# Reading a nanobody interface on a TusA family sulfurtransferase

A proline, directly after a cysteine and at the head of a helix, is the landmark of this binding site. The target is a sulfurtransferase TusA family protein from Vampirovibrio, possibly one domain of it, and the binder is a 125-residue nanobody. Nothing here has been assayed: all structures and effects on binding are model predictions.

Target sequence: MSESSLPKPVKSLDLRQTKCPLNFVQTKLALEKLALGQVLEVWILSEAESALNIPKSIAQEGHTVIQTVNELNGSQKLWIERCK

Starting nanobody: QVQLVESGGGSVQAGGSLRLSCAASGQTDDIELYGWFRQAPGKEREGVAALIPRDGGAYYADSVKGRFTVSLDNAKNTVYLQMNSLKPEDTALYYCAAEEDDDDPDVVNSGFDYWGQGTQVTVSA

Computed backbone of the complex, before any changes:
Amino acid sequence: MSESSLPKPVKSLDLRQTKCPLNFVQTKLALEKLALGQVLEVWILSEAESALNIPKSIAQEGHTVIQTVNELNGSQKLWIERCK
Amino acid sequence: QVQLVESGGGSVQAGGSLRLSCAASGQTDDIELYGWFRQAPGKEREGVAALIPRDGGAYYADSVKGRFTVSLDNAKNTVYLQMNSLKPEDTALYYCAAEEDDDDPDVVNSGFDYWGQGTQVTVSA
């Protein structure tokens, strides 16, 4: 599996029904509850705003998107590592 | 338990302003997020603004950014939504909501724990 060497997510958050700003705010709060180095899985729609805004905003908070998987149905799966 | 009571809705003409209030009572120390939502007839409920009490961080939907401001008065445990430059498309039932800090964050966008009953905002052209 392409993910065998990456840390596995300890939590998953489905934001496909959640629009800005709440999708980012809930991601931020969920990451802050993790220990450093732990990974959050986040499901979003591949719409341009969400697909760009969440990774950009999370990086500005000091975290790292370590994987992105696009699905054919317009969904995206992000793995985000808490770094700070 | 937390109870939320909205007020401040009403009718205004386009370009006008309204300030919504959301009085929170009960165990408000555990609230990690306040949100303002709205629902227009025949549409899905959408998030409008969010505020993190811990640091005062405020976040807005693109459709209201620059026109709406969310704030918290800790002394009154009241969240405000100042709405300026109102447009007919802002017409909706506005809800205040709150989310507690939960040790089990397996929550899958299940929404907020507490909701007010809503206050109507009507903007005439």

Numbering runs sequentially along each chain, with no antibody scheme. That proline is the target's Pro21, and its helix presents Leu22, Phe24, Val25 and Leu29. The binder starts with Glu32, Leu33, Phe37, Ile52, Tyr59 and Phe112 against this hydrophobic face. Its Glu32 and Asp101 form salt bridges with target Lys33, and its Arg54 with target Glu32.

Every substitution is in the binder, and each mutant is built on and compared with the working design, the best so far.

## 1. P105D and V108I

With P105D and V108I in place, predicted binding is stronger than for the starting design. In CDR3, Pro105 only grazes target Lys11, whereas Asp105 hydrogen bonds to it through the backbone. Val108 brushes target Ser12 and Asp14; the larger Ile108 rests against Leu13 and pairs backbone to backbone with Ser12. Binder Asp103 and Asp106 also gain backbone bonds here, suggesting that the loop settles along the target's strand. Both substitutions carry forward, with shared credit.

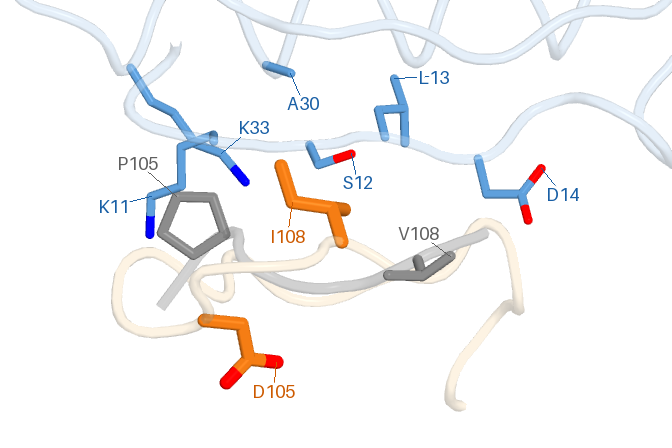
V108I and P105D near target Lys11, Ser12, Leu13 and Asp14, with old side chains gray, new ones orange and target residues blue. Only one of the repeated predictions is pictured each time, with dashes for its possible hydrogen bonds; the discussion ignores those that don't recur across predictions.

## 2. R54H and D106F

For the mutant with R54H and D106F, the model expects tighter binding than for the working design. Arg54 in CDR2, by now hardly reaching target Glu32, becomes a histidine that hydrogen bonds to it. In CDR3, Phe106 keeps the aspartate's backbone bond to target Ser12 and lays its ring along Pro9 through Ser12. Binder Asp103 gains a salt bridge with target Lys33, while Ser110 loses a bond to target Thr18. Either substitution could be responsible, and both are kept.

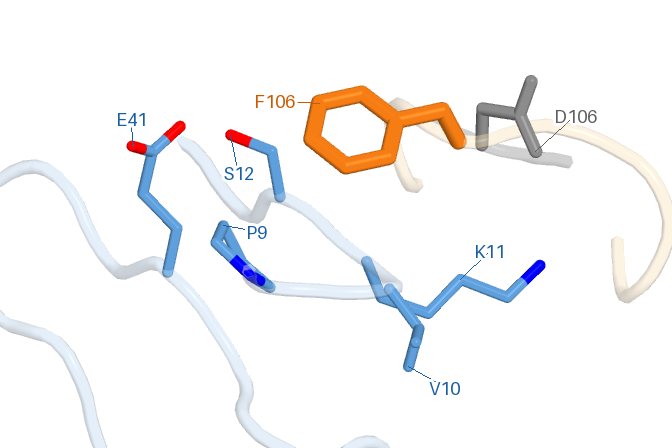
D106F beside target Pro9, Val10, Lys11 and Ser12.

## 3. E32R

If the binder takes on E32R, its engagement with the target will likely be preserved. This CDR1 position still touches target Leu29, but trades its salt bridge with Lys33 for a hydrogen bond to Gln26. Binder Asp101 and Asp103 lose their bridges to that lysine too, as does Glu44 to target Lys19. These exposed ion pairs apparently contribute little. The working design stands.

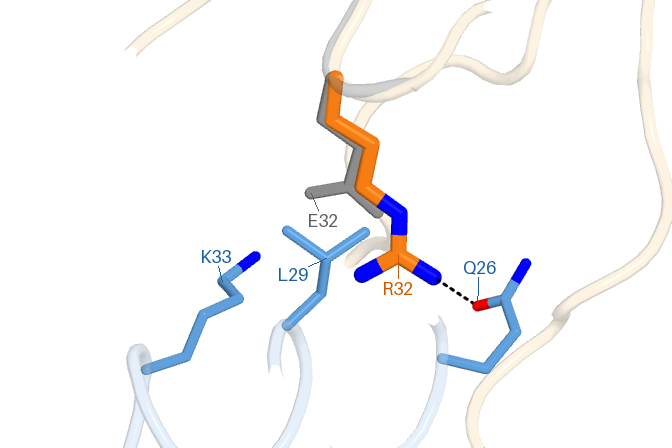
E32R with target Gln26, Leu29 and Lys33.

## 4. Y59N and V107I

Here is the prediction for Y59N with V107I: the mutant binds worse. Tyr59 in CDR2 leans on target Val25 and Lys28; asparagine touches Pro21 and Val25 and hydrogen bonds to the Pro21 backbone. Position 107 in CDR3 only skims target Ser12 either way. Binder Leu33 also loses target Leu29. A small amide may cover this hydrophobic face poorly, though the pair does not isolate that effect. Neither is kept.

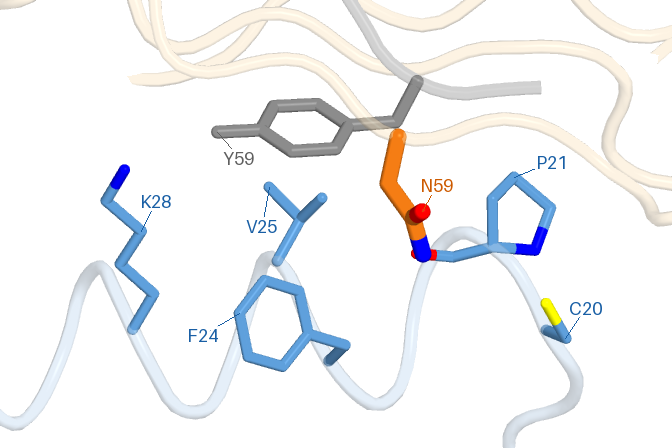
Y59N near target Pro21, Phe24, Val25 and Lys28.

## 5. L33Y and D103E

Were the binder to take on L33Y and D103E, the predicted result would be a loss of binding. Leu33 in CDR1 sits against target Val25 and Leu29. Tyrosine adds Leu22 and Gln26, hydrogen bonding to the latter, but binder Glu99 loses its own bond to Gln26. Glu103 keeps the backbone bond to target Lys11 and drops the Lys33 bridge. The ring may crowd its neighbors despite touching more of the target. Both are discarded.

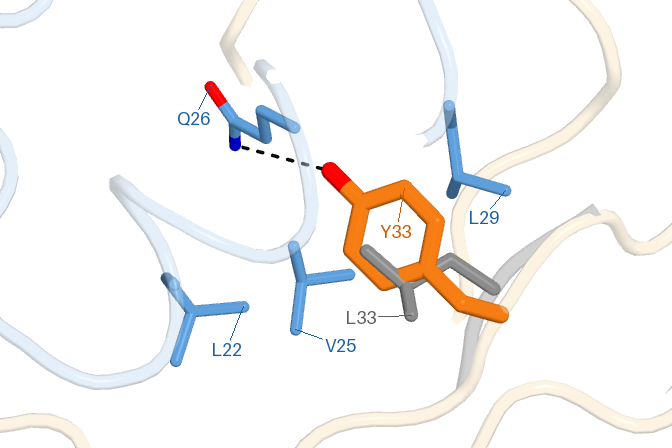
L33Y with target Leu22, Val25, Gln26 and Leu29.

## 6. I108E and S110V

With I108E and S110V in place, computed binding is about the same. Glu108 gives up isoleucine's contact with target Ala30, but retains Leu13 and the Ser12 backbone pairing, and forms salt bridges with Lys11 and Lys33. Val110, also in CDR3, exchanges serine's hydrogen bonds to target Asp14 and Gln26 for contact with Leu13. Gains and losses may cancel, and the working design is unchanged.

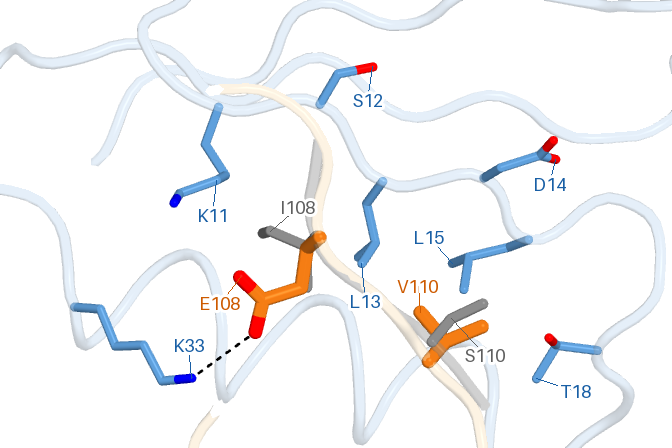
I108E and S110V near target Lys11, Ser12, Leu13, Asp14 and Lys33.

## 7. D104N and S110K

The mutant carrying D104N and S110K is expected to bind about as strongly as the working design. Position 104 in CDR3 stays at the fringe of target Lys11, charged or not. Lys110 loses serine's hydrogen bonds, but stretches along target Leu13, Asp14 and Leu15 and bonds to Thr18. There seems to be room for a long side chain, with no evident benefit. Neither is adopted.

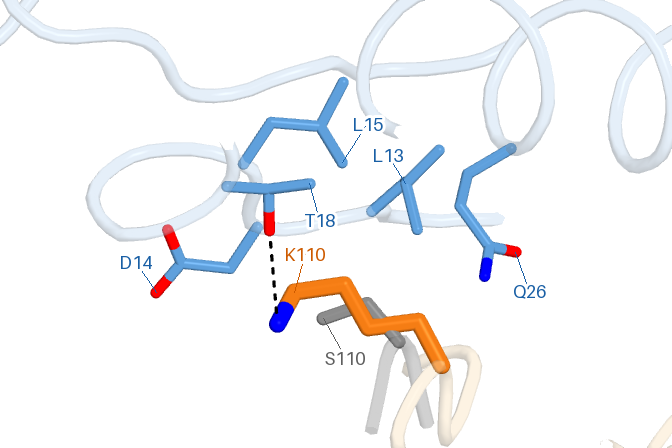
S110K with target Leu13, Asp14, Leu15, Thr18 and Gln26.

## 8. S110Q

If the binder takes on S110Q alone, its predicted engagement holds steady. Glutamine keeps the hydrogen bond to the target's Asp14 backbone, lets go of Gln26, and reaches Leu13 and Thr18. This single substitution suggests that serine's particular partners are replaceable. With no advantage to switching, Ser110 stays.

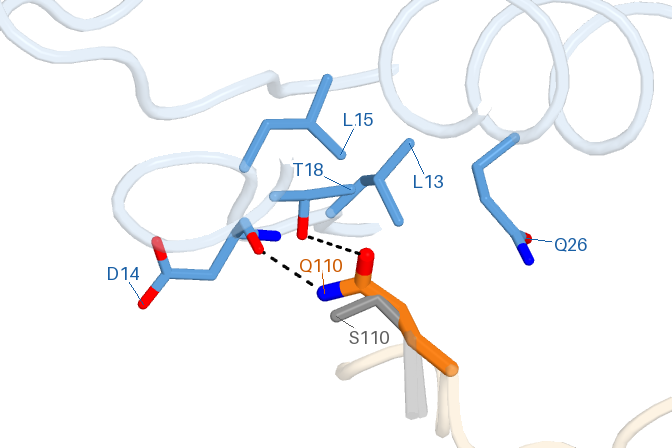
S110Q with target Leu13, Asp14, Thr18 and Gln26.

## 9. D55N and D101Y

For D55N with D101Y, the forecast is weaker binding. Asp55 in CDR2 forms a salt bridge with target Lys28 while lying near the like charge of target Glu32; asparagine removes both attraction and repulsion. Tyr101 in CDR3 touches target Lys33 but cannot pair with its charge. Binder Ile52 also slips off Lys28. Since mutant 3 tolerates losing the Lys33 bridges, the Lys28 side is the likelier cause. Both aspartates remain.

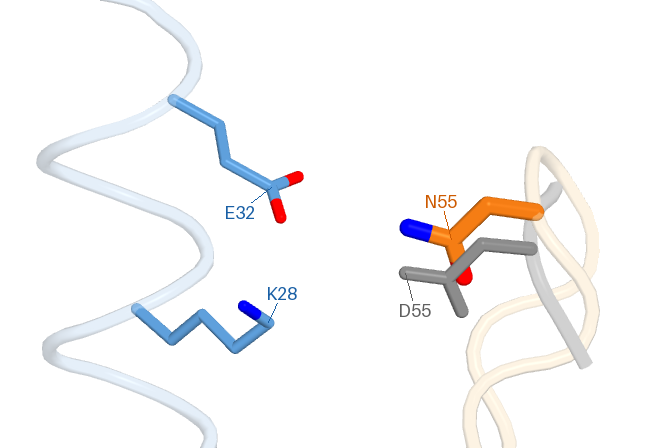
D55N with target Lys28 and Glu32.

## 10. V107A

Were the binder to take on V107A, we would expect essentially no change in binding. Valine and alanine alike make only glancing contact with target Ser12. Although its neighbors pair with the strand, this side chain appears to do little at the interface. Val107 is retained.

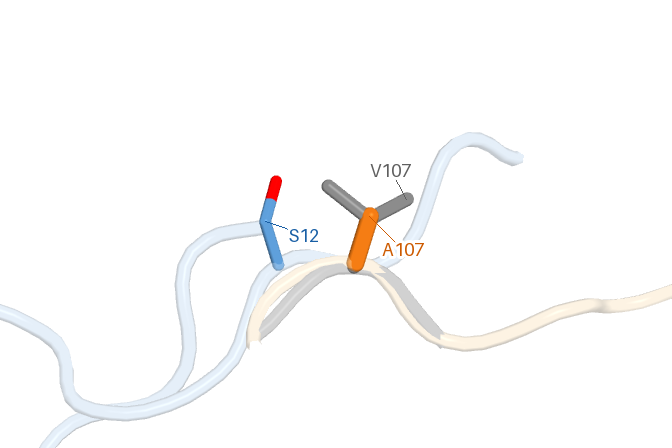
V107A beside target Ser12.

## 11. D105H and S110N

With D105H and S110N in place, modelled binding matches the working design. His105 keeps the bond to target Lys11, as suits an interaction made through the backbone. Asn110 preserves serine's bonds to target Asp14 and Gln26 and adds contact with Leu13. Position 105 apparently needs no negative charge. Neither substitution carries forward.

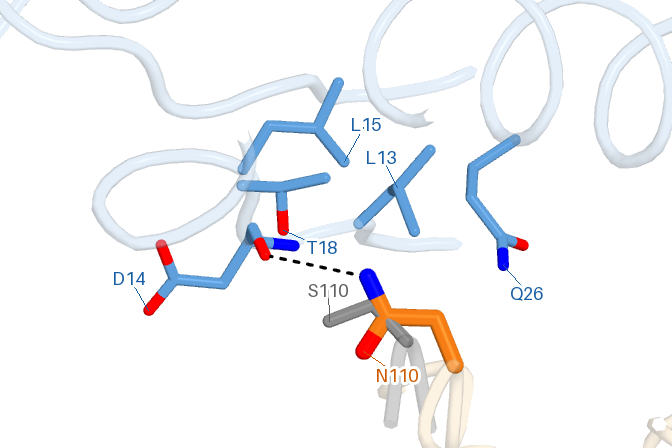
S110N with target Leu13, Asp14 and Gln26.

## 12. I108F and F112A

The mutant with I108F and F112A is predicted to bind less strongly. Phe108 reaches toward the target helix at Gln26, Leu29 and Lys33, and loses isoleucine's backbone pairing with Ser12. Binder Asp105 loses its bond to target Lys11 as well. Further along CDR3, Ala112 gives up phenylalanine's contact with target Leu22. A loosened strand pairing, an uncovered leucine or both could explain the decline. The pair is dropped.

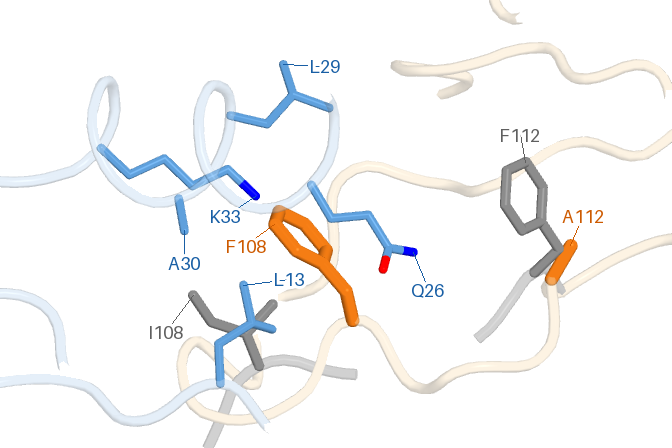
I108F and F112A, with the old binder overlaid on the new pose and target Leu13, Gln26, Leu29, Ala30 and Lys33 shown.

## 13. E99H and D101E

If the binder takes on E99H and D101E, engagement will likely stay level. In CDR3, His99 loses glutamate's hydrogen bond to target Gln26, and Glu101 loses the Lys33 bridge and makes no lasting contact. Binder Asp104 picks up a backbone bond to target Lys11. That may compensate, or the lost polar contacts may simply be worth little. The working design stands.

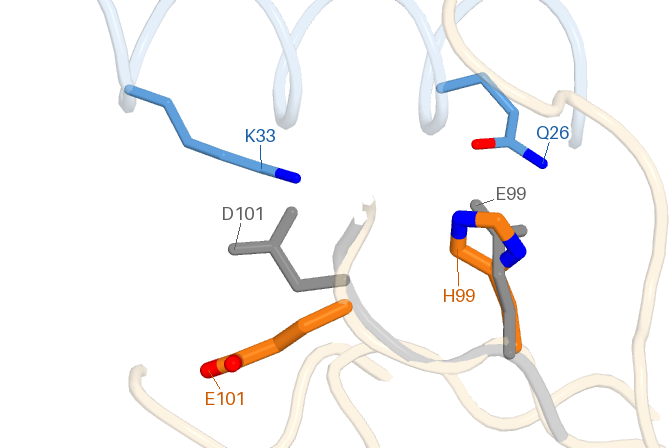
E99H and D101E with target Gln26 and Lys33.

## 14. Y59F and F112K

The model's verdict on Y59F with F112K is poorer binding. Phe59 keeps tyrosine's contacts with target Val25 and Lys28 and adds Pro21 and Phe24. Lys112, however, leaves target Leu22 and finds no stable partner. As in mutant 12, losing the ring at 112 is a plausible cause, though a role for the missing tyrosine hydroxyl cannot be excluded. Neither is kept.

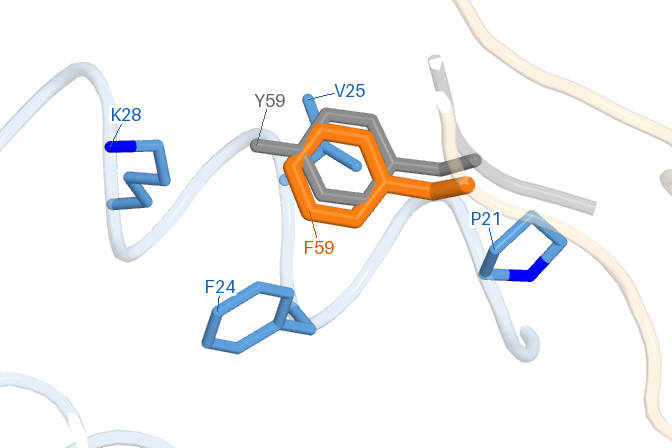
Y59F against target Pro21, Phe24, Val25 and Lys28.

## 15. A50Y

Were the binder to take on A50Y, the computed result would be improved binding. Ala50 in CDR2 scarcely reaches target Leu22 and Val25, whereas tyrosine settles against Pro21 and Leu22. The ring probably fills a gap at the head of the helix. That outweighs the loss of framework Phe37's contact with Leu22 and of the salt bridges from binder Glu44 and Asp103. The gain belongs to this single substitution, which joins the working design.

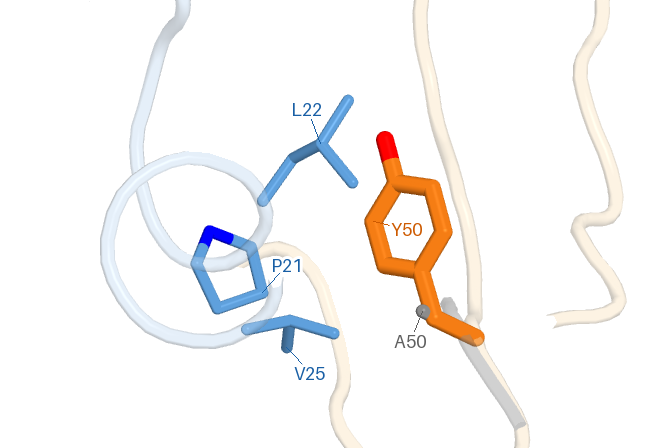
A50Y with target Pro21, Leu22 and Val25.

## 16. H54N and Y59I

With H54N and Y59I in place, predicted binding is weaker. Asn54 loses histidine's hydrogen bond to target Glu32. Ile59 touches target Pro21, Phe24 and Val25, just as Tyr59 now does. Nearby, binder Leu33 loses target Leu29, Ile52 loses Val25, and Asp55 loses its Lys28 bridge. The hold on the helix seems to loosen broadly, and both substitutions are set aside.

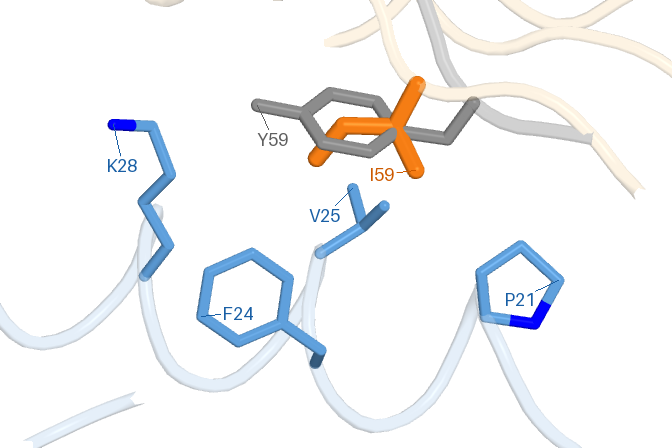
Y59I near target Pro21, Phe24, Val25 and Lys28.

## 17. D104S and F106G

The mutant with D104S and F106G is expected to bind about as well as the working design. Gly106 gives up the ring's contacts but pairs with the target backbone at both Val10 and Ser12. Ser104 gains a backbone bond to target Lys11, and binder Asp103 and Asp105 form salt bridges with that lysine. The ring thus seems dispensable when the loop holds the strand in other ways. Neither is adopted.

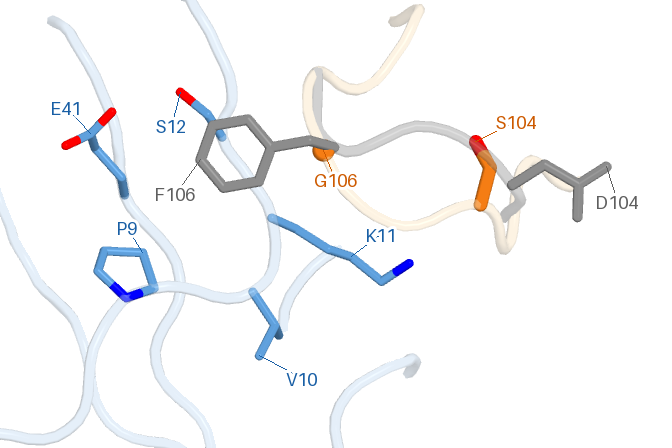
F106G and D104S near target Pro9, Val10, Lys11 and Ser12.

## 18. L33F and F106H

If the binder takes on L33F and F106H, its engagement will likely be severely impaired. Phe33 adds target Leu22 to leucine's contacts, but binder Glu99 again loses its bond to target Gln26, and Ser110 no longer rests on that residue. His106 merely grazes target Lys11, losing both the ring contacts and the Ser12 backbone bond that even glycine keeps. Crowding at the helix and release of the strand may compound each other. Both are discarded.

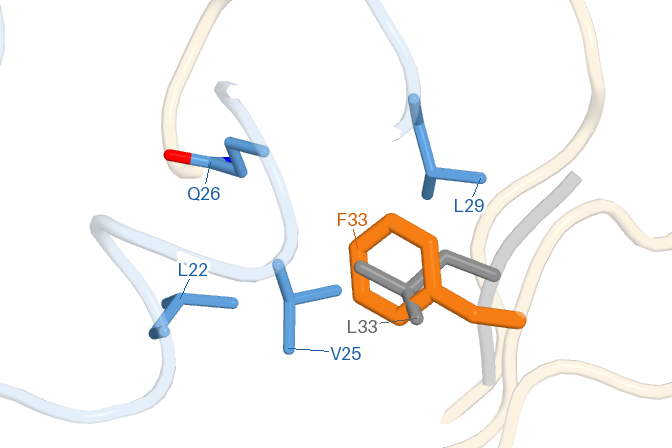
L33F with target Leu22, Val25, Gln26 and Leu29.

## What this target wants

The best design is mutant 15, which carries A50Y, R54H, P105D, D106F and V108I. It is predicted to bind far better than the starting nanobody, and its modelled interface is confident.

Final sequence: QVQLVESGGGSVQAGGSLRLSCAASGQTDDIELYGWFRQAPGKEREGVAYLIPHDGGAYYADSVKGRFTVSLDNAKNTVYLQMNSLKPEDTALYYCAAEEDDDDDFVINSGFDYWGQGTQVTVSA

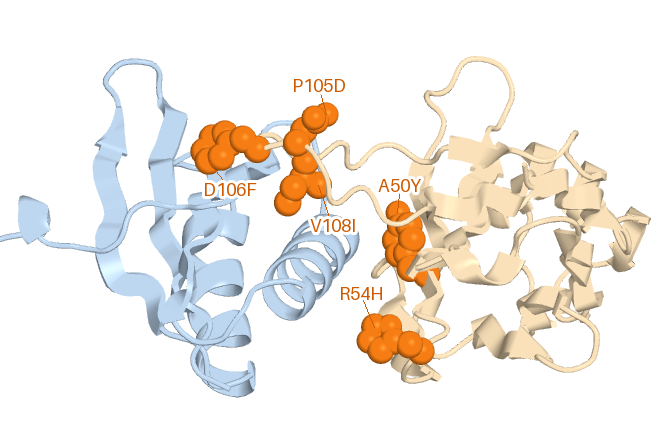
The final complex, target pale blue and binder pale orange, with side chains that differ from the start as orange spheres.

The predictions favor hydrophobic cover for the target helix: Tyr50 over Pro21 and Leu22, Tyr59 over Pro21, Phe24 and Val25, Phe112 on Leu22, and Leu33 and Ile52 against Val25 and Leu29. At the helix's polar edge, they favor keeping binder His54 and Asp55 opposite target Glu32 and Lys28. Of these preferences, only Tyr50 is isolated by a single substitution.

They also favor a CDR3 that pairs with the target strand, especially through backbone bonds from positions 106 and 108 to Ser12. Phe106 and Ile108 serve well, though glycine and glutamate, respectively, are tolerated in mutants that keep the pairing. Binder positions 104, 105, 107 and 110 look permissive, and salt bridges to target Lys33 look optional.

On these predictions, avoid aromatic rings at binder position 33, replacements for Tyr59, small or charged residues at 112, and any substitution that pulls CDR3 away from the target's Ser12 backbone.